Side-chain recognition between a nanobody and archaeal HisH

A protein surface that mixes aromatic rings, acidic groups and exposed backbone sets a binder several tasks at once. The rings must be covered closely enough to displace water, while any polar group buried in the process needs a new partner. This was the problem posed to a nanobody by a site on archaeal HisH, a subunit of imidazole glycerol phosphate synthase. All structures and mutational effects described here were computed rather than measured.

Target sequence: MKTILVLDSGVGNLASISASLRRAGATPKTVSSTIDEDGFDGLVIPGVGSYSAAFRKVDEERNRIKKLVEQGTPVLGICLGLQLMFRGSEEGKPGEEGLCFFKGFVRRLPSSRLPHIGWNIVEVVRESRLLEGLEKGFYAYFIHSYAPLEYVDQEASGFTSYSGHKFPAVFEKDNVFGTQFHPEKSWQPGLRILSNFVNLCRR

Starting nanobody: QLQLVESGGGLVQAGGSMRLSCAASRNIITYVMGWHRQAPGKQRELVAKIFPDYPKYADSVKGRFTISRDNTKNTVYLQMNSLKVEDTAVYYCAAFDLREPAEYWGQGTQVTVSS

A model of the two together, with the target as the first chain:
Amino acid sequence: MKTILVLDSGVGNLASISASLRRAGATPKTVSSTIDEDGFDGLVIPGVGSYSAAFRKVDEERNRIKKLVEQGTPVLGICLGLQLMFRGSEEGKPGEEGLCFFKGFVRRLPSSRLPHIGWNIVEVVRESRLLEGLEKGFYAYFIHSYAPLEYVDQEASGFTSYSGHKFPAVFEKDNVFGTQFHPEKSWQPGLRILSNFVNLCRR
Amino acid sequence: QLQLVESGGGLVQAGGSMRLSCAASRNIITYVMGWHRQAPGKQRELVAKIFPDYPKYADSVKGRFTISRDNTKNTVYLQMNSLKVEDTAVYYCAAFDLREPAEYWGQGTQVTVSS
């Protein structure tokens, strides 16, 4: 049984991601700090709260999270959690640097209808451990106004379109993974993604 | 159980148009609705799918076929334009439940495109 830490920023609802991780065969453990944690197999940075609150939590945990990644611990960022894995965001303050696990920058979607809310199709464009067993076009649930519009192709494995603009929705590099959509709200495709992440945590 | 009944198939000349309908026995709002086809001697293949309003098409029909759905009538349509002889097949309506791993299939309707 895999133990997956879920980083709690103190804002938002973690019930859905915890329940979904349990359905994926993991034991979720919600923590406000990773510093004194041991005996876990993976980390989820959830997409809850404001960018500012999530940034402060990640900034507090920065050195530990980077060390975990260097040690090979799988890490999944969901929505805001993915966005914090880039250099920065238009939603943040100048000088606020993200985790920089992925190359690029988060920008506001070029749309008059924001946020992007609801089900949308994701096209798989390259082999992905996170997307194993999914159809090349799968449906997932989105809630966001910002996305990694600056990115490198090699790190992006799935794309979607909104208001006529194509952008990446799935990222993967080494043991770091991210989705712009919410797998915990995406029913069977979301469960497959979380199950794949849990399986990547095994030795 | 969800029941799916296709209608609208038949014989059509190449270059013609045809519209297939699929009536569902209950609400389809949470299902990925789709059309698949099987030509003689071939594997069943996806033609088009849609959820909720985002369609995906097989390359062979893109630009010629349009899938749509009317949730108030629990009905899915496939508008087929510029039909080719190679579109001849049995066309099946399908529903995939995103909440649980359940698939439902209609009995199929024959589409025959003559040269």

Residues were numbered sequentially along each chain, not by an antibody convention. On the target, strands supplied W119, N120, I121, E123, G137 and Y139, loops supplied E135, K136 and W187, and Q188 and P189 were helical.

The nanobody met this surface with all three binding loops. In CDR1, T30 rested on target W187 and V32 on target Y139. In CDR2, K49, F51, P52, Y54 and K56 lay mainly against the strands. In CDR3, L98 and R99 engaged the region around target W187 and Q188. This sequence served as the initial working design, and each variant was made from, and compared with, the working design of the moment.

1. The sequence containing Y54W and K56H, both in CDR2, was predicted to bind about as tightly as the starting nanobody. Y54 had rested against target W119 and N120, with its backbone hydrogen-bonded to target Y139. W54 kept the N120 contact and the backbone bond, but met W119 through a hydrogen bond to that residue's main chain. H56 lay on target I121 and G137 as the lysine had, exchanging a salt bridge to target E123 for a hydrogen bond. The new interactions may have matched the old, or the two mutations may have offset each other. Neither was kept.

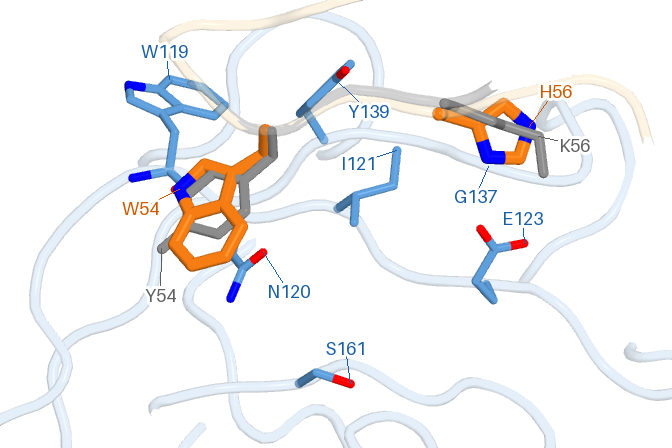
Y54W and K56H beside target W119, N120, I121, E123, G137 and Y139, with old side chains in gray, new ones in orange and target residues in blue. Throughout, dashed lines are the polar contacts of just the one model drawn; the description keeps to bonds found in a majority of the models.

2. The K49W variant's predicted grip on the target was far looser than before. In CDR2, K49 had formed a salt bridge with target E135, donated a hydrogen bond to the backbone of target G137 and leaned on target Y139. Lysine suits such a place because it carries a charged amine on a slender hydrocarbon chain. The variant could not be placed reliably on the target, but a bulky, neutral indole was unlikely to reproduce that combination. K49 stayed.

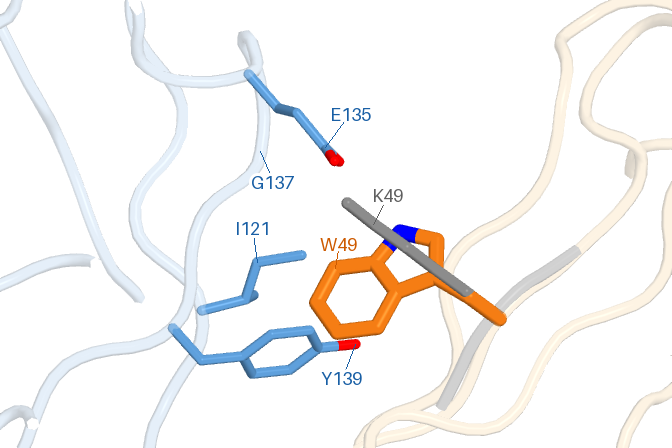
K49W, overlaid on the working design's pose, with target I121, E135, G137 and Y139.

3. When I50L was introduced into the working design, predicted binding was greatly weakened. This CDR2 isoleucine had only grazed target Y139, and the variant gave no dependable model of the complex, so direct contacts did not explain the loss. Lying between binder K49 and F51, I50 may have helped to hold its neighbors in position. The mutation was discarded.

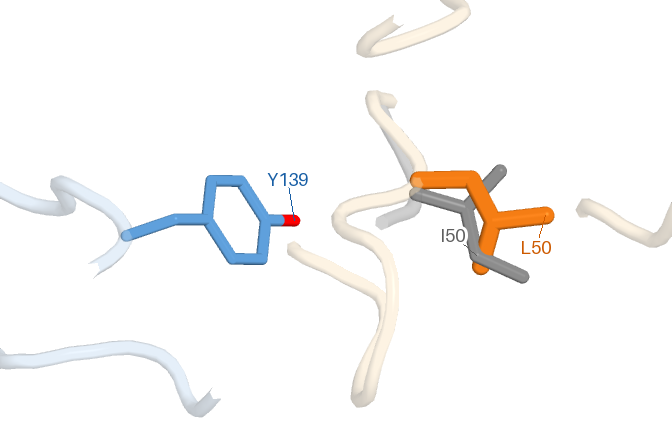
I50L, overlaid on the working design's pose, near target Y139.

4. F51M was tried in CDR2, and modelled binding dropped sharply. F51 had lain against target W119 and Y139 while its backbone hydrogen-bonded to Y139. Methionine is also hydrophobic, but it is flexible and lacks a flat face to present to aromatic rings. That difference was a plausible cause, although the variant's position on the target remained uncertain. The phenylalanine was retained.

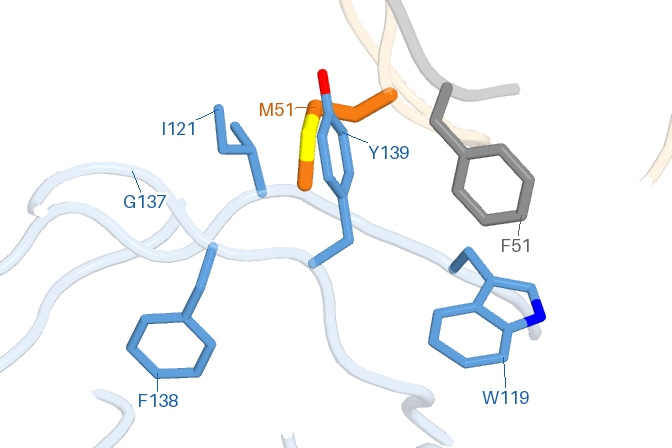
F51M, superimposed on the working design's pose, with target W119, I121, G137, F138 and Y139.

5. The double mutant K56F and P101N was classed by the model as strongly affinity-enhancing. In CDR2, F56 gave up the lysine's salt bridge to target E123 and instead lay against that residue, keeping contact with target I121 and G137 and reaching target K136. In CDR3, N101 settled against target Q188, which the proline had only brushed. An exposed salt bridge often contributes little because water competes for both charges, so broader packing may have been a profitable exchange. The share due to each mutation could not be separated, and both entered the working design.

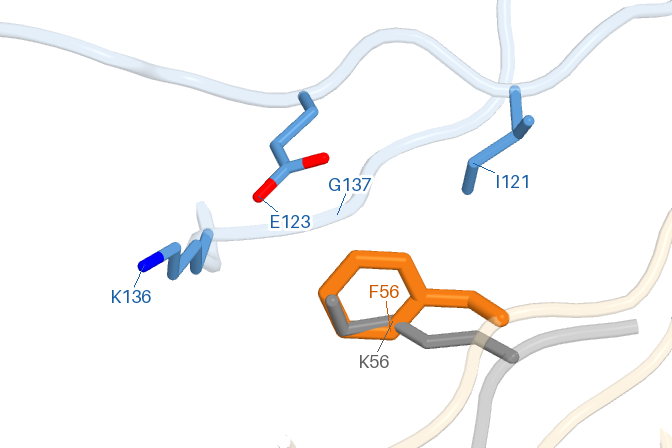
K56F with target I121, E123, K136 and G137.

6. Per the model, binding after Y54A moved upward relative to the working design. In this background the CDR2 tyrosine had touched target N120 and made a backbone hydrogen bond to target Y139. Alanine preserved the hydrogen bond, which needs no side chain, but lost the N120 contact in this model. No new contact accounted for the gain, though the ring was evidently dispensable. Y54A was carried forward with K56F and P101N.

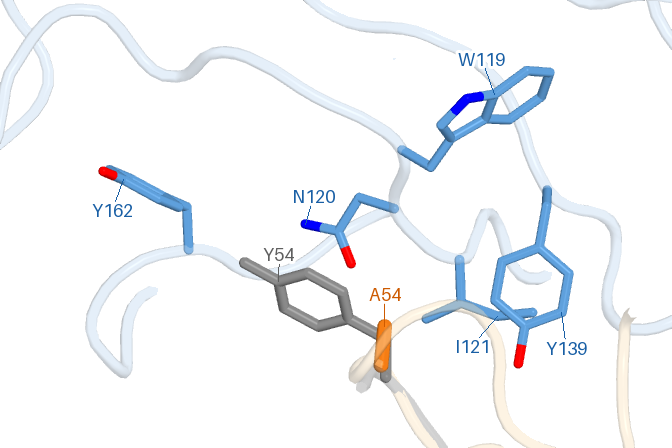
Y54A with target W119, N120, I121, Y139 and Y162.

7. The sequence containing I50A was predicted to bind the target far more loosely. The isoleucine's marginal contact with target Y139 again offered little explanation, and no trustworthy binding geometry emerged. Since both the isomeric leucine and the much smaller alanine fared badly, CDR2 probably relied on the particular β-branched shape of isoleucine for support. I50 remained.

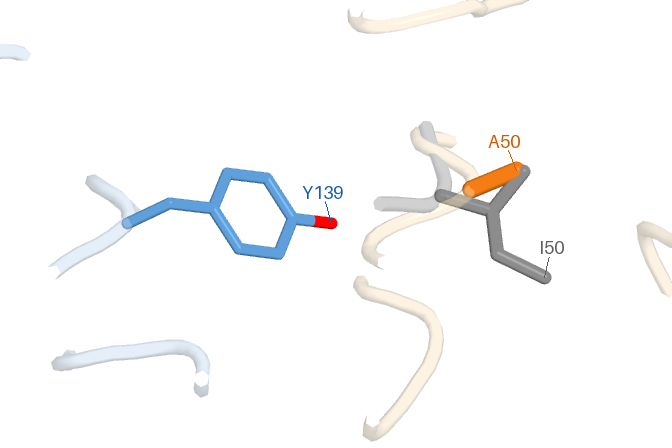
I50A, superimposed on the working design's pose, near target Y139.

8. The L98M variant's computed grip was no tighter or looser than before. In CDR3, L98 had nestled among target W119, W187 and P189, with a hydrogen bond joining its main chain to that of target Q188. Methionine preserved all of this and also reached target Y139. The added contact brought no evident benefit, perhaps because a more flexible chain costs more to immobilize. The working design kept leucine.

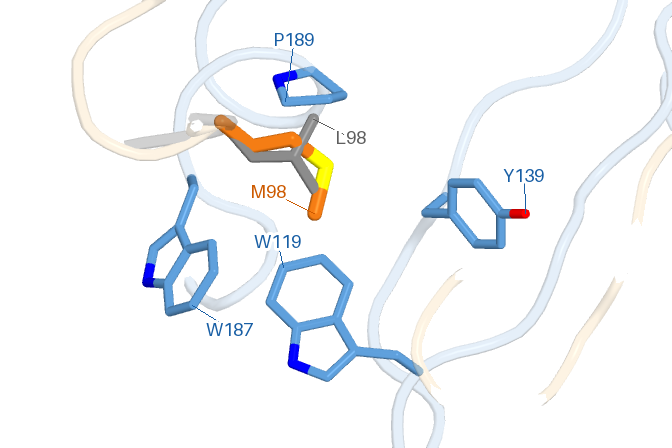
L98M with target W119, Y139, W187 and P189.

9. When E100T was introduced into the working design, predicted binding improved. This CDR3 position made only glancing contact with target Q188 both before and after, so the contacts left the gain unexplained. Removing a negative charge from the edge of the interface may have helped, or threonine may have favored a suitable loop conformation. E100T joined the working design.

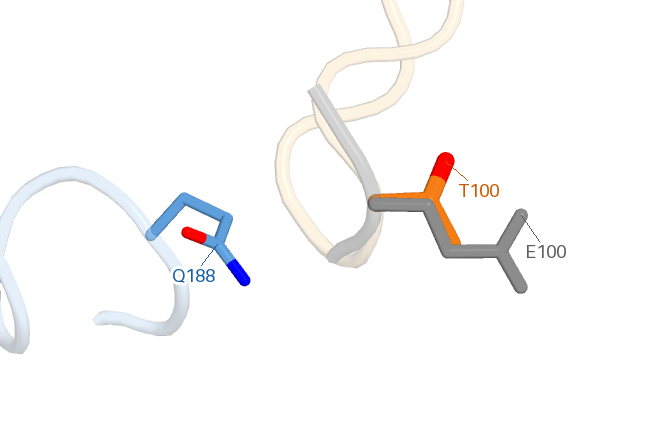
E100T beside target Q188.

10. F51L and R99Q were tried together, and modelled binding fell steeply. Both positions kept their partners. In CDR2, L51 still touched target W119 and Y139, with its backbone bonded to the latter. In CDR3, Q99 still lay on target W187, with its backbone bonded to target Q188. The loss may have reflected the quality of these contacts, since leucine lacks an aromatic face and glutamine lacks the positive charge that attracts arginine to a tryptophan ring. Neither mutation could be blamed alone, and neither was adopted.

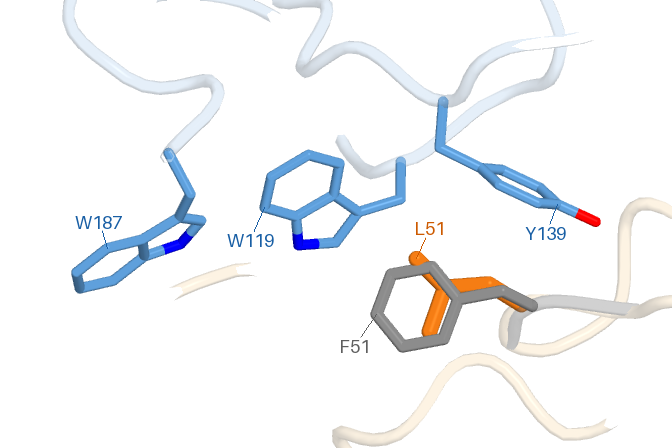
F51L with target W119, Y139 and W187.

11. The K49S mutant was classed as strongly affinity-reducing in the prediction, and its placement on the target was unresolved. Serine can form hydrogen bonds, but it is uncharged and was probably too short to reach target E135 or the G137 backbone from CDR2. Together with the tryptophan result, this suggested that the site called for lysine's combination of reach and charge. The working design was unchanged.

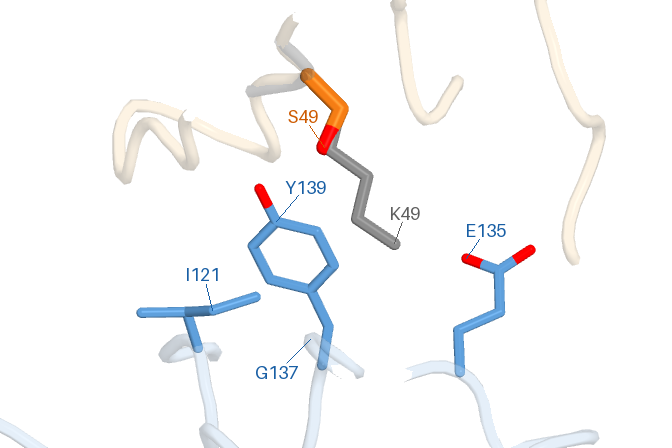
K49S, overlaid on the working design's pose, with target I121, E135, G137 and Y139.

12. According to the model, binding after F51I moved far downward. No reliable complex was obtained to compare with the phenylalanine's fit against target W119 and Y139. Isoleucine, like methionine, preserved hydrophobicity at this CDR2 position while removing the ring, which strengthened the inference that aromatic shape mattered. F51 was kept.

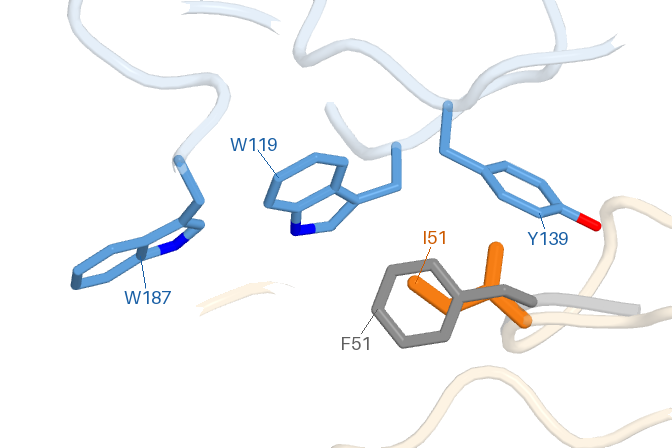
F51I with target W119, Y139 and W187.

13. The sequence containing A54L was predicted to bind much more loosely. In the current working design, A54 in CDR2 touched target N120 and made its backbone hydrogen bond to target Y139. Leucine did the same, and binder N101 even gained a hydrogen bond to target Q188, so the contacts did not account for the loss. Nor did size alone, because tyrosine and tryptophan had been accommodated in earlier backgrounds. Leucine's forked shape may have fitted less easily than either a methyl group or a flat ring. Alanine stayed.

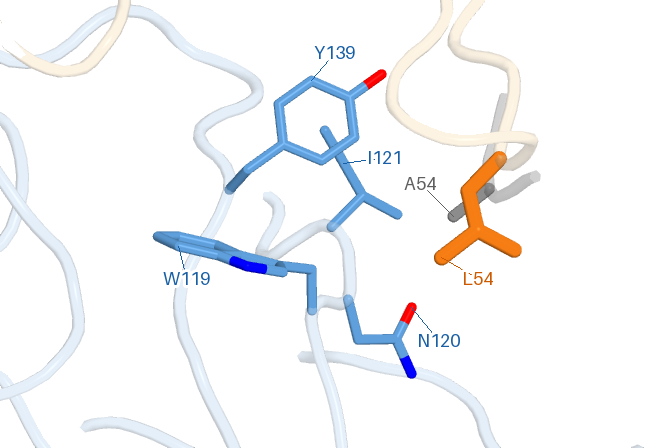
A54L with target W119, N120, I121 and Y139.

14. With F51L and R99E together, the variant's predicted grip was far looser than before. L51 in CDR2 again kept the contacts with target W119 and Y139, while E99 in CDR3 retained the packing on target W187 and the backbone bond to target Q188. A carboxylate is generally a poorer partner for an indole face than arginine is. However, this design shared F51L with design 10, so the missing ring could have explained both results. Both mutations were set aside.

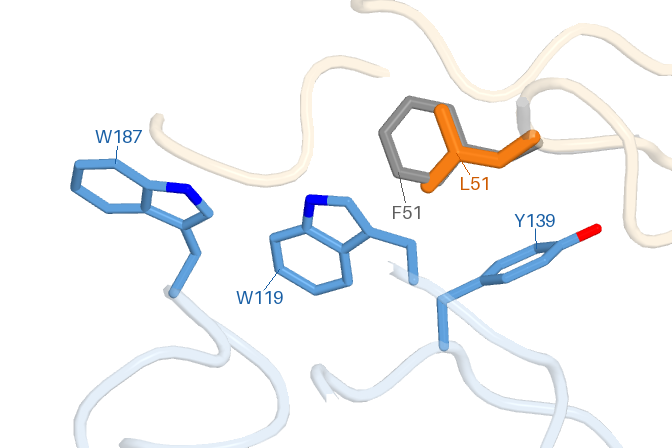
F51L alongside target W119, Y139 and W187.

15. When L98V was introduced into the working design, computed binding was severely weakened. Valine retained the contact with target P189 but lost those with target W119 and W187, along with the main-chain hydrogen bond to target Q188. Leucine and methionine had both reached the tryptophans, so the shorter, β-branched side chain probably failed to fill the space and unsettled this part of CDR3. L98 was retained.

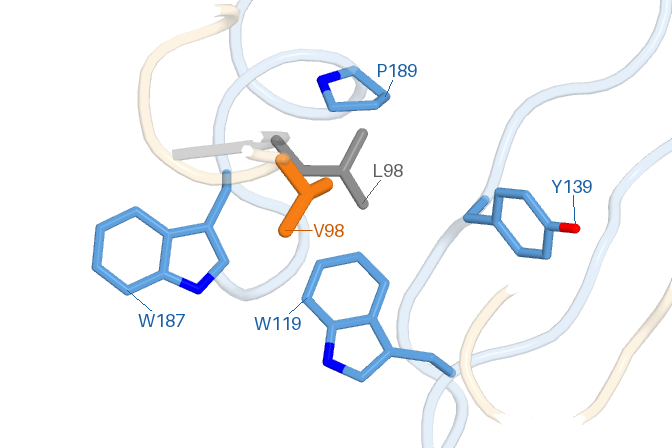
L98V with target W119, Y139, W187 and P189.

The best of the series was design 9, which carried Y54A, K56F, E100T and P101N. It was predicted to bind far better than the starting nanobody, and its interface was modelled with confidence.

Final nanobody: QLQLVESGGGLVQAGGSMRLSCAASRNIITYVMGWHRQAPGKQRELVAKIFPDAPFYADSVKGRFTISRDNTKNTVYLQMNSLKVEDTAVYYCAAFDLRTNAEYWGQGTQVTVSS

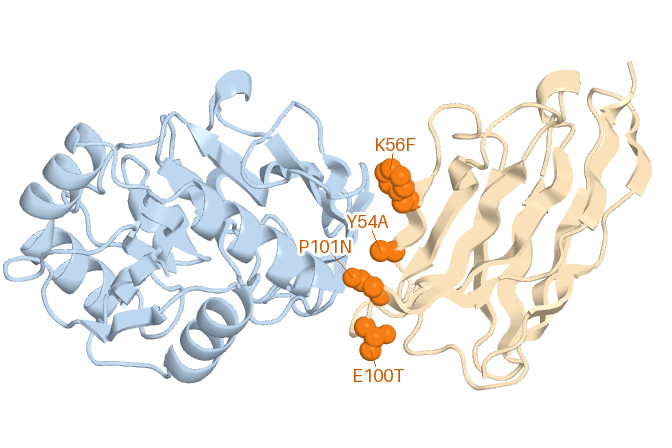
The whole final complex, with the target in pale blue, the binder in pale orange and the side chains that differ from the start as orange spheres.

Overall, the predictions favored a binder anchored by K49, F51 and L98. Position 49 called for a long, positively charged side chain that could reach target E135 and the G137 backbone. Position 51 called for an aromatic ring against target W119 and Y139, and position 98 for a hydrophobic chain, leucine or methionine, long enough to meet target W119 and W187. Binder I50 appeared to support this arrangement despite scarcely meeting the target.

Around those anchors, the predictions favored alanine at 54, threonine at 100, and phenylalanine at 56 together with asparagine at 101. Arginine at 99, against target W187, remained the prudent choice, although it was never varied alone. Binder D59, in the framework, lay near the like charge of target E123, a possible repulsion that went untested. The changes to avoid were removing the charge at 49 or the ring at 51, reshaping 50, placing leucine at 54 and shortening 98. At this site, hydrophobic side chains of similar size were seldom interchangeable in the model, and their shape and reach appeared to decide the fit.